# Mutating a nanobody against an archaeal PRC-barrel protein

The target is a PRC-barrel domain-containing protein from Archaea.

Target sequence: MAKDEPIKSKALFNKVVITNKGYRLGDVDNIIFVVQTGELIKLVLTNQSAYAINLDLEKENGKSVIPYNTIINVGDYIIVDEQKLKEKIF

Starting nanobody, numbered sequentially along the chain: EVQLVESGGGLVQPGGSLRLSCAASGRTSSIKLVGWFRQAPGQEREFVALINGKTDFTDYSDSAKGRFTISRDNAKNTVYLQMNSLKPEDTGVYFCAARSEDGSSPPYWGQGTQVTVSS

Predicted complex (target, then binder):
């Protein structure tokens, strides 16, 4: 997050999550944050793609999650650094 | 517990080939995802290739795609990285890593094997 301008959490919900190489991962179902600081930690996915399933992403309550620090951009889509994501799987 | 041992590294000229092996022992039936990583001196460890042991799905970094092939031999509990058309920038220590199905265990890492591509 290079910009400190706030956004409403609902703006993230249902956004499509894709990698910077164009592979769809899924849709944002929920967010996980630290209540005391407001720090966003993870995005929870629903409707995950076959690509995302094959990566065997970390799970929260049975749903795949994306570490927030792998996100490159939040616009009409959420764009994730594919290389960094694969490195963080291990 | 799972132990991983890499082998097959060495010194090779540019354009040459090497095949790395990652032999797994211990409770290997729990392993689902195996990856290869490399680290050059003074650089961060970077992803090279992965294979999903349940689906045989494979994926590669941009630098590896087209030149490297990850594969496995379940009978030997071994994952291979075939490296062709090697370049000096491929020089580094290559590590294999494995993740269990349950995801609650930390990943297992091997000790690494040195690959040097030099004229």
């Amino acid at each position: 997050m290079a910009k400190d301008e706030p956004i409403k959490s609902k703006a993230l919900f249902n956004k499509v999550v894709i990698t910077n190489k164009g592979y769809r991962l899924g849709d944002v179902d929920n967010i996980i944050f630290v209540v005391q600081t407001g720090e966003l930690i993870k995005l929870v996915l629903t409707n995950q793609s076959a690509y995302a399933i094959n990566l065997d992403l970390e799970k929260e309550n049975g749903k795949s999650v994306i570490p927030y620090n792998t996100i490159i951009n939040v616009g009409d889509y959420i764009i994730v650094d594919e290389q960094k994501l694969k490195e963080k799987i291990f | 517990e799972v132990q991983l041992v890499e082998s097959g590294g060495g010194l090779v000229q540019p354009g040459g080939s090497l095949r790395l092996s990652c032999a797994a022992s211990g409770r290997t039936s729990s392993i689902k995802l195996v990856g290869w990583f490399r680290q050059a001196p003074g650089q961060e460890r970077e992803f090279v290739a992965l294979i999903n042991g349940k689906t045989d799905f494979t994926d590669y970094s941009d630098s590896a795609k087209g030149r490297f092939t990850i594969s496995r031999d379940n009978a030997k509990n071994t994952v291979y990285l075939q490296m062709n058309s090697l370049k000096p920038e491929d020089t580094g220590v290559y590590f294999c890593a494995a993740r269990s199905e349950d995801g609650s265990s930390p990943p297992y890492w091997g000790q690494g094997t040195q690959v040097t591509v030099s004229s």

All structures and binding outcomes here come from computation rather than measurement.

## Step 1: T55S

The binder is modified through T55S, and its predicted affinity holds steady. In CDR2, the binder's second binding loop, threonine hydrogen-bonds to target N54. Serine keeps the hydroxyl and the bond, so the methyl group appears dispensable. The starting design remains the reference, the best design so far, on which each new variant is built.

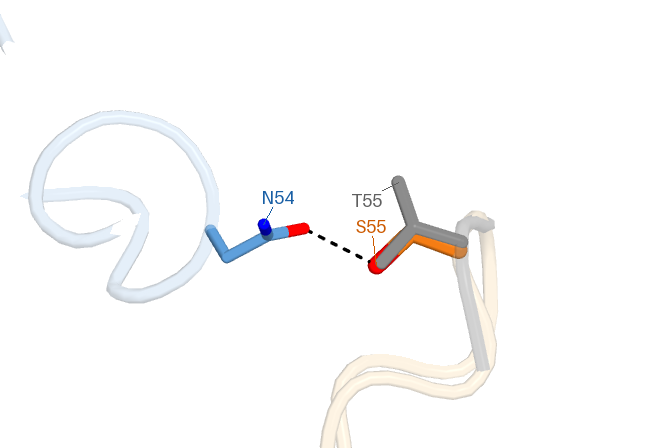
T55S beside target N54, with the old side chain in gray, the new one in orange and the target in blue. The close-ups each come from a single predicted structure, whose polar contacts are dashed; the text goes by what most predictions agree on, which may be fewer bonds.

## Step 2: L50R

The L50R variant seems, by prediction, to bind less strongly than the reference. The CDR2 leucine rests against target K86. Arginine instead touches target L55, I89 and F90, bonds to the backbone of N54 and L55, and forms a salt bridge with D56. However, binder N52 and T55 lose their hydrogen bonds to target N54, so the rearrangement may cost more than the new contacts repay.

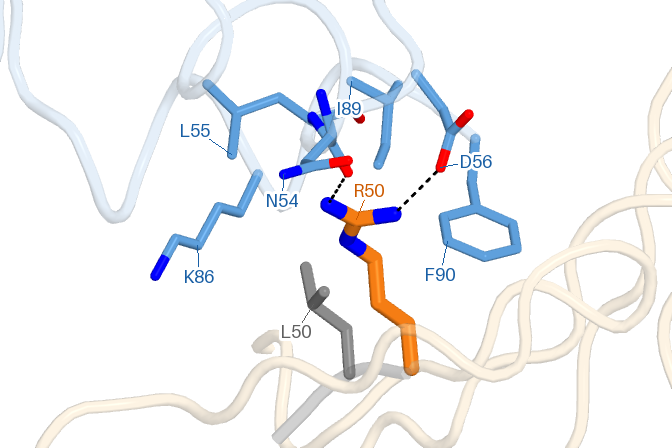
L50R with target N54, L55, D56, K86, I89 and F90.

## Step 3: L33P + D59N + S100G

The computed outcome of L33P + D59N + S100G is a loss of binding. Binder D59 hydrogen-bonds to target Y51 and forms a salt bridge with K86. Neutral asparagine lets go of Y51 and reduces the bridge to a hydrogen bond. The proline in CDR1 keeps target F90 and adds D56, but neighboring binder K32 loses its salt bridge with D56. Binder position 100 contributes little contact either way. The lost charge pairs are plausible causes, though no mutation is isolated.

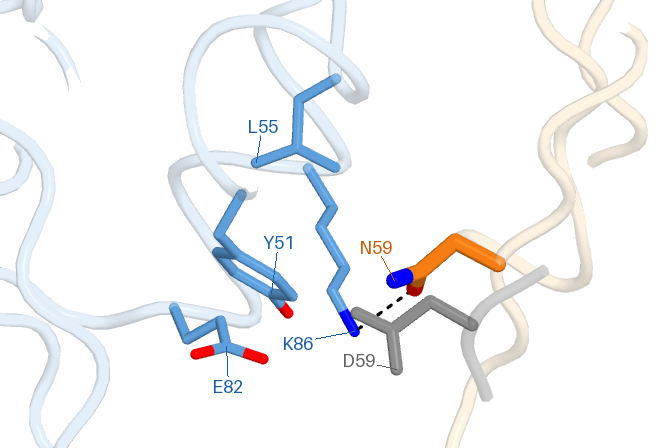
D59N with target Y51, L55, E82 and K86.

## Step 4: E101R

Relative to the reference, E101R does not alter the modelled association. Neither side chain at this CDR3 position makes lasting contact with the target, which probably explains why a charge reversal is tolerated. The mutation is not kept.

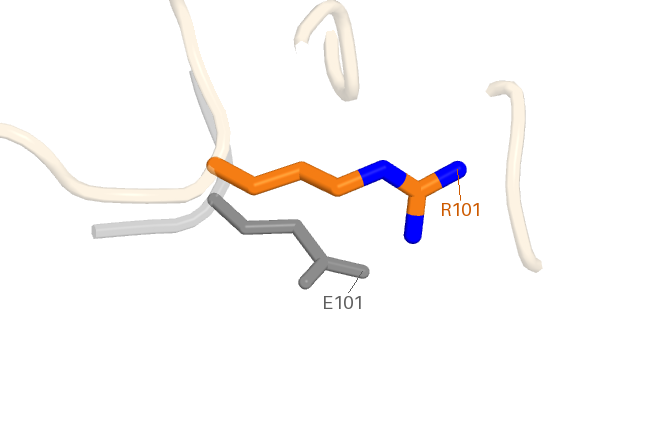
E101R, with no target residue near enough to draw.

## Step 5: F57M

In the computational screen, F57M is predicted to weaken binding greatly. Binder F57, in CDR2, lies against target Y51 and N54, and the variant cannot be placed reliably on the target. Methionine is hydrophobic too, but a flexible chain may be a poor substitute for a flat ring.

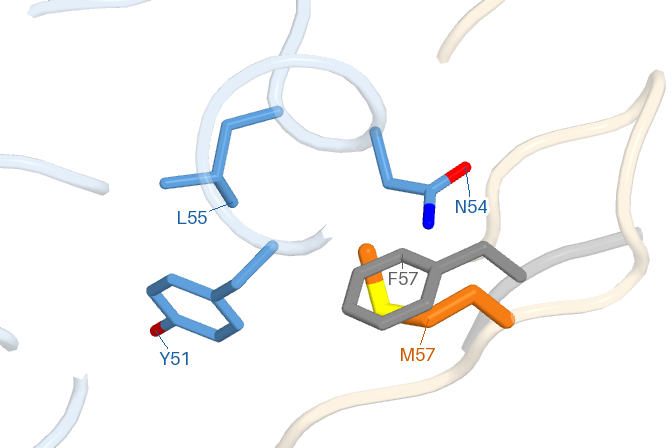
F57M with target Y51, N54 and L55.

## Step 6: F57T

With F57T, the binder's predicted affinity falls sharply, and again no dependable complex emerges. Short, polar threonine is unlikely to cover target Y51 and N54. Together with the methionine result, this suggests that the aromatic ring itself matters.

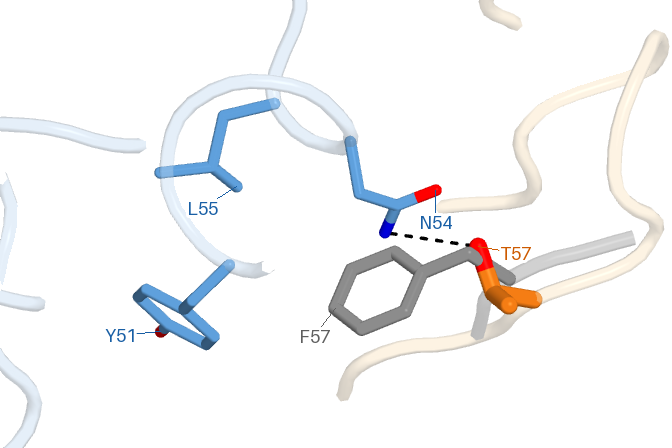
F57T with target Y51, N54 and L55.

## Step 7: L33V + D59E + P107A

It seems from the prediction that L33V + D59E + P107A binds less strongly than the reference. Glutamate preserves the salt bridge with target K86, but touches Y51 without hydrogen-bonding to it. Binder V33 and A107 still meet target F90, with smaller side chains, and V33 also reaches D56. Either the missing bond or a looser fit around F90 could be responsible.

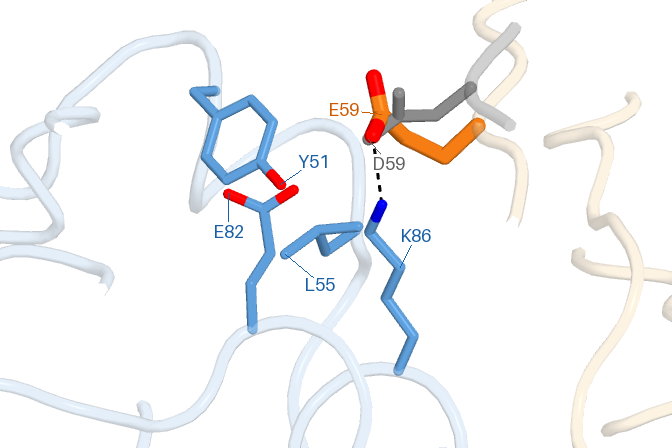
D59E with target Y51, L55, E82 and K86.

## Step 8: L50F

The outcome of L50F is a large predicted loss of binding. The ring leaves target K86 for L55, I89 and F90, while binder R99 stops packing against target I89 and binder F47 against target Q83. As with arginine, a larger residue here appears to unsettle its neighbors.

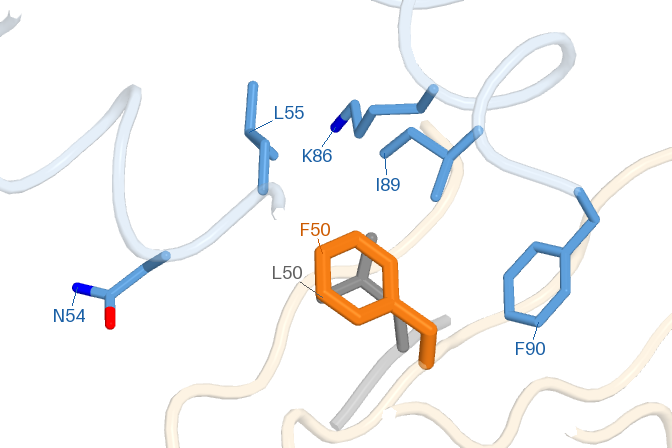
L50F with target N54, L55, K86, I89 and F90.

## Step 9: G35F + L50M + A97N

Relative to the reference, G35F + L50M + A97N greatly weakens the computed association. Binder G35 grazes target F90, A97 sits against it, and L50 meets target K86. Enlarging the two small residues may leave F90 no room, but the variant yields no trustworthy structure in which to check.

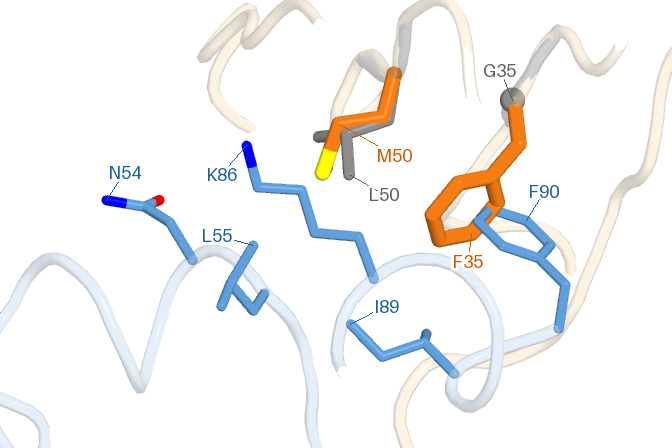
L50M and G35F laid onto the reference's pose, with target N54, L55, K86, I89 and F90.

## Step 10: L33V + N52D + D59T

In the screen, L33V + N52D + D59T is predicted to weaken binding severely. In the reference, binder L33 touches target F90, N52 bonds to the backbone of target N54, and D59 holds target Y51 and K86. The variant's placement is uncertain. Threonine cannot supply the salt bridge, though the other mutations may share the blame.

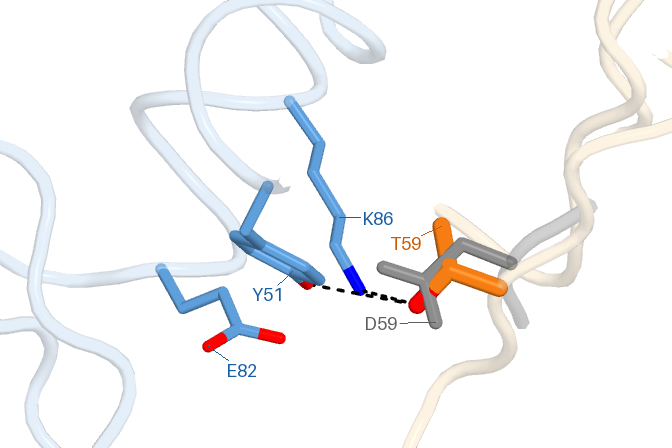
D59T with target Y51, E82 and K86.

## Step 11: D59F

The binder is modified through D59F, and its predicted affinity drops steeply, leaving no well-defined complex. Phenylalanine removes a negative charge near target E82, but can neither hydrogen-bond to Y51 nor form a salt bridge with K86. Those polar interactions seem to outweigh any repulsion.

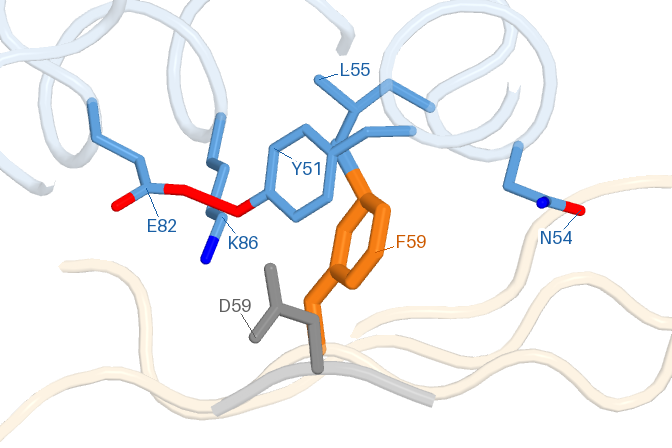
D59F with target Y51, N54, L55, E82 and K86.

## Step 12: N52D

The N52D variant is expected to bind less strongly than the reference. Asparagine's amide can donate a hydrogen bond, whereas aspartate cannot, and the bond to the backbone of target N54 disappears. Binder T55 also loses its bond to N54, and binder K32 its salt bridge with target D56. Matching the shape is apparently not enough.

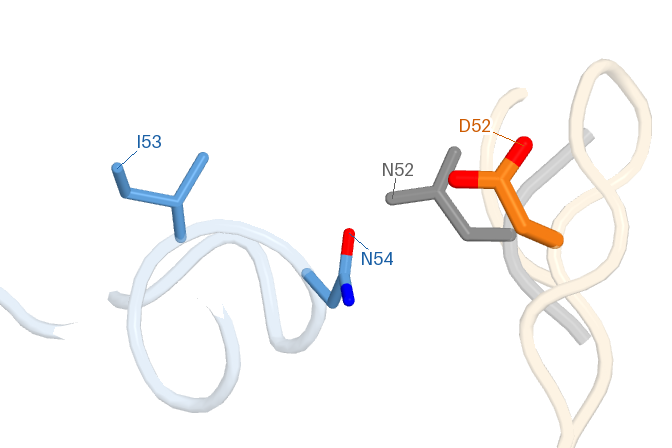
N52D with target I53 and N54.

## Step 13: L33F + L50G + R99S

The modelled outcome of L33F + L50G + R99S is a large loss of binding, with no reliable placement. Binder R99, in CDR3, pairs with target D56, bonds to the backbone of D56 and I89, and leans on I89 and F90. Serine probably cannot span that patch. Removing the leucine beside target K86 or adding bulk beside F90 could hurt as well.

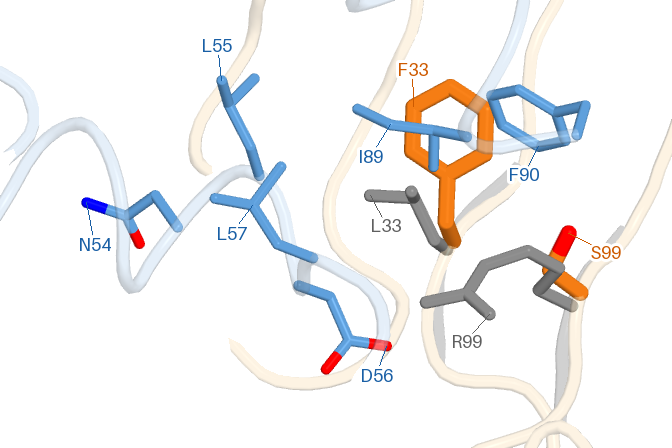
R99S and L33F laid onto the reference's pose, with target N54, L55, D56, L57, I89 and F90.

## Step 14: G53L

Relative to the reference, G53L strengthens the predicted association. The contacts do not explain why, since neither residue at this CDR2 position consistently touches the target. Binder K65 no longer sits near the like charge of target K21, but that also happens in step 4 without benefit. The G53L variant becomes the reference.

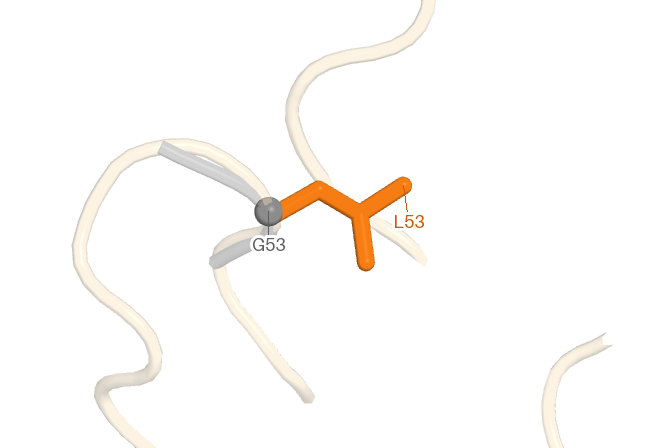
G53L, with no target residue near enough to draw.

## Step 15: D59F

On the new reference, D59F is again predicted to weaken binding greatly. This time the ring can be located, against target Y51, N54, L55 and K86. The aspartate's hydrogen bond and salt bridge are gone, binder L50 loses target K86, and binder F57 loses target Y51. The added hydrophobic contact seems a poor trade.

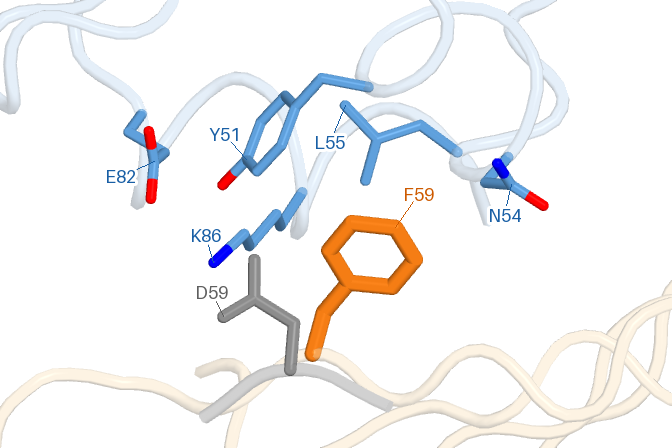
D59F with target Y51, N54, L55, E82 and K86.

## Step 16: D102G

With D102G, the binder's computed affinity rises. The CDR3 aspartate has no stable partner on the target, whereas glycine hydrogen-bonds through its backbone to target D56, and binder R99 now packs against D56 too. Shedding a negative charge and gaining flexibility may let the loop approach this acidic residue, even though binder E101 comes close to it as well. D102G joins G53L in the reference.

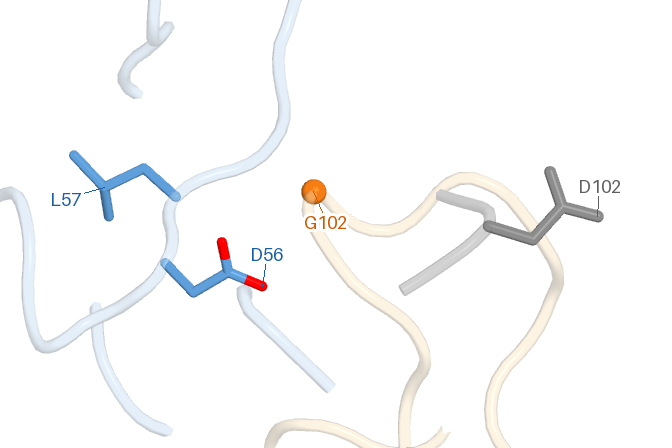
D102G, with the old binder laid onto the new pose beside target D56 and L57.

## Step 17: K32L + R99K + S104N

It seems from the prediction that K32L + R99K + S104N binds more strongly than the reference. Binder positions 32 and 99 give up their salt bridges with target D56, although L32 still rests on it and the backbone of binder G103 now bonds to it. Binder K99 keeps the bond to the backbone of target I89 and lies along I89 and F90.

Binder N104 hydrogen-bonds to the backbone of target K59, where serine had no lasting contact, and binder W109 gains contact with target F90 as L50 loses it. A better-seated CDR3 may explain the gain, but the credit cannot be divided. All three mutations enter the reference.

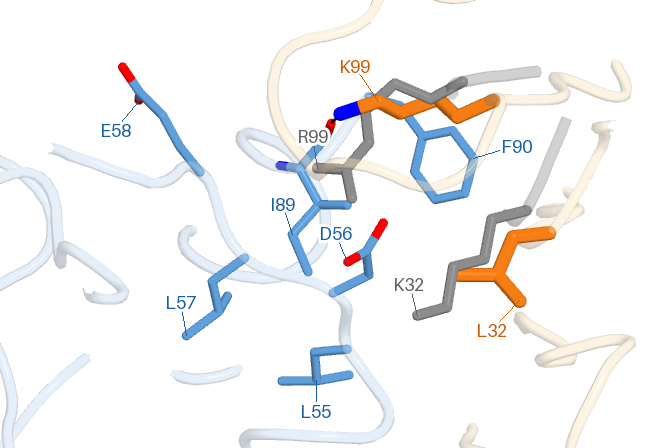
R99K and K32L with target L55, D56, L57, E58, I89 and F90.

## Step 18: K99S

The predicted outcome of K99S is a loss of binding. Serine still touches target F90, but loses both the packing against I89 and the bond to its backbone. The position appears to need a long side chain tipped with a hydrogen-bond donor, and lysine stays.

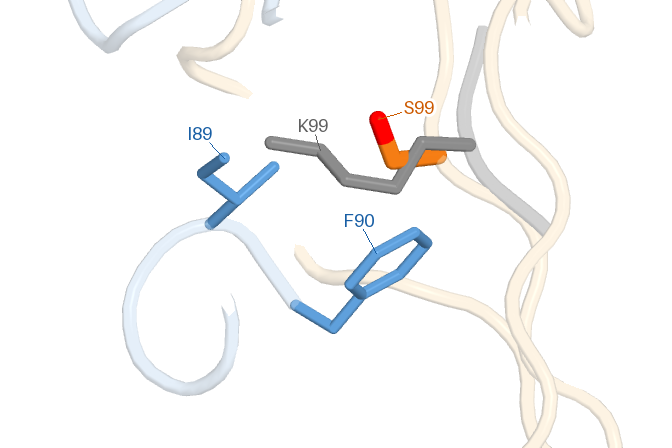
K99S with target I89 and F90.

## Step 19: L50H + F57L + G102S

Relative to the reference, L50H + F57L + G102S greatly weakens the modelled association, and no convincing complex forms. In the reference, binder L50 meets target L55 and K86, F57 covers target Y51 and N54, and G102 bonds to target D56. Losing the F57 ring fits steps 5 and 6, though the other changes may contribute.

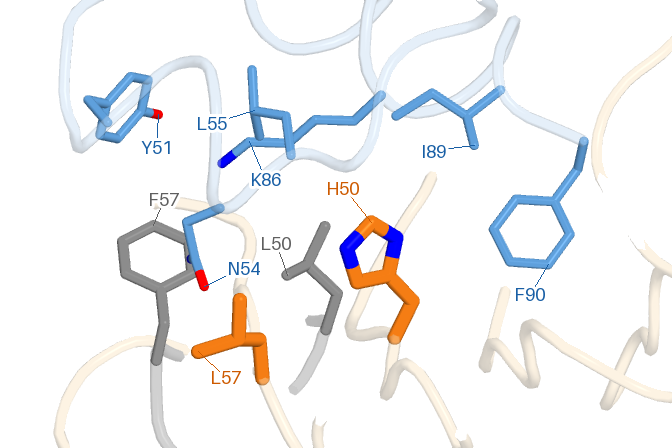
L50H and F57L with target Y51, N54, L55, K86, I89 and F90.

## What this target wants

The best design comes from step 17 and carries K32L + G53L + R99K + D102G + S104N. It is predicted to bind far better than the start, and its interface is modelled with confidence.

Final sequence: EVQLVESGGGLVQPGGSLRLSCAASGRTSSILLVGWFRQAPGQEREFVALINLKTDFTDYSDSAKGRFTISRDNAKNTVYLQMNSLKPEDTGVYFCAAKSEGGNSPPYWGQGTQVTVSS

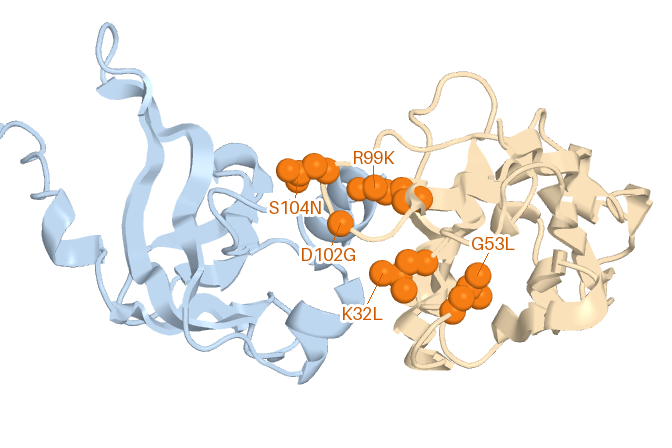
The final complex, with the target in pale blue, the binder in pale orange and the side chains that differ from the start as orange spheres.

In CDR2, the predictions favor an aromatic F57 against target Y51 and N54, and an aspartate at 59 linking target Y51 and K86. They also favor hydrogen bonds to target N54 from an asparagine at 52 and a threonine or serine at 55. Leucine suits position 50, and helps at 53 for reasons the contacts do not reveal.

Target F90 is surrounded by binder L33, F37, A97, K99, P107 and W109, while framework F47 lies along the target helix at Q83, K86 and E87. Of these, only position 99 is tested alone, and there lysine is preferred to serine. Near the target loop holding D56 and K59, the predictions favor glycine at binder 102 and the combination of L32, K99 and N104, even at the price of salt bridges.

They argue against bulkier residues at binder 50, a negative charge at 52, losing the ring at 57, replacing the aspartate at 59 and a short side chain at 99. In these models, extra contacts tend not to pay when they displace the ones CDR2 already makes.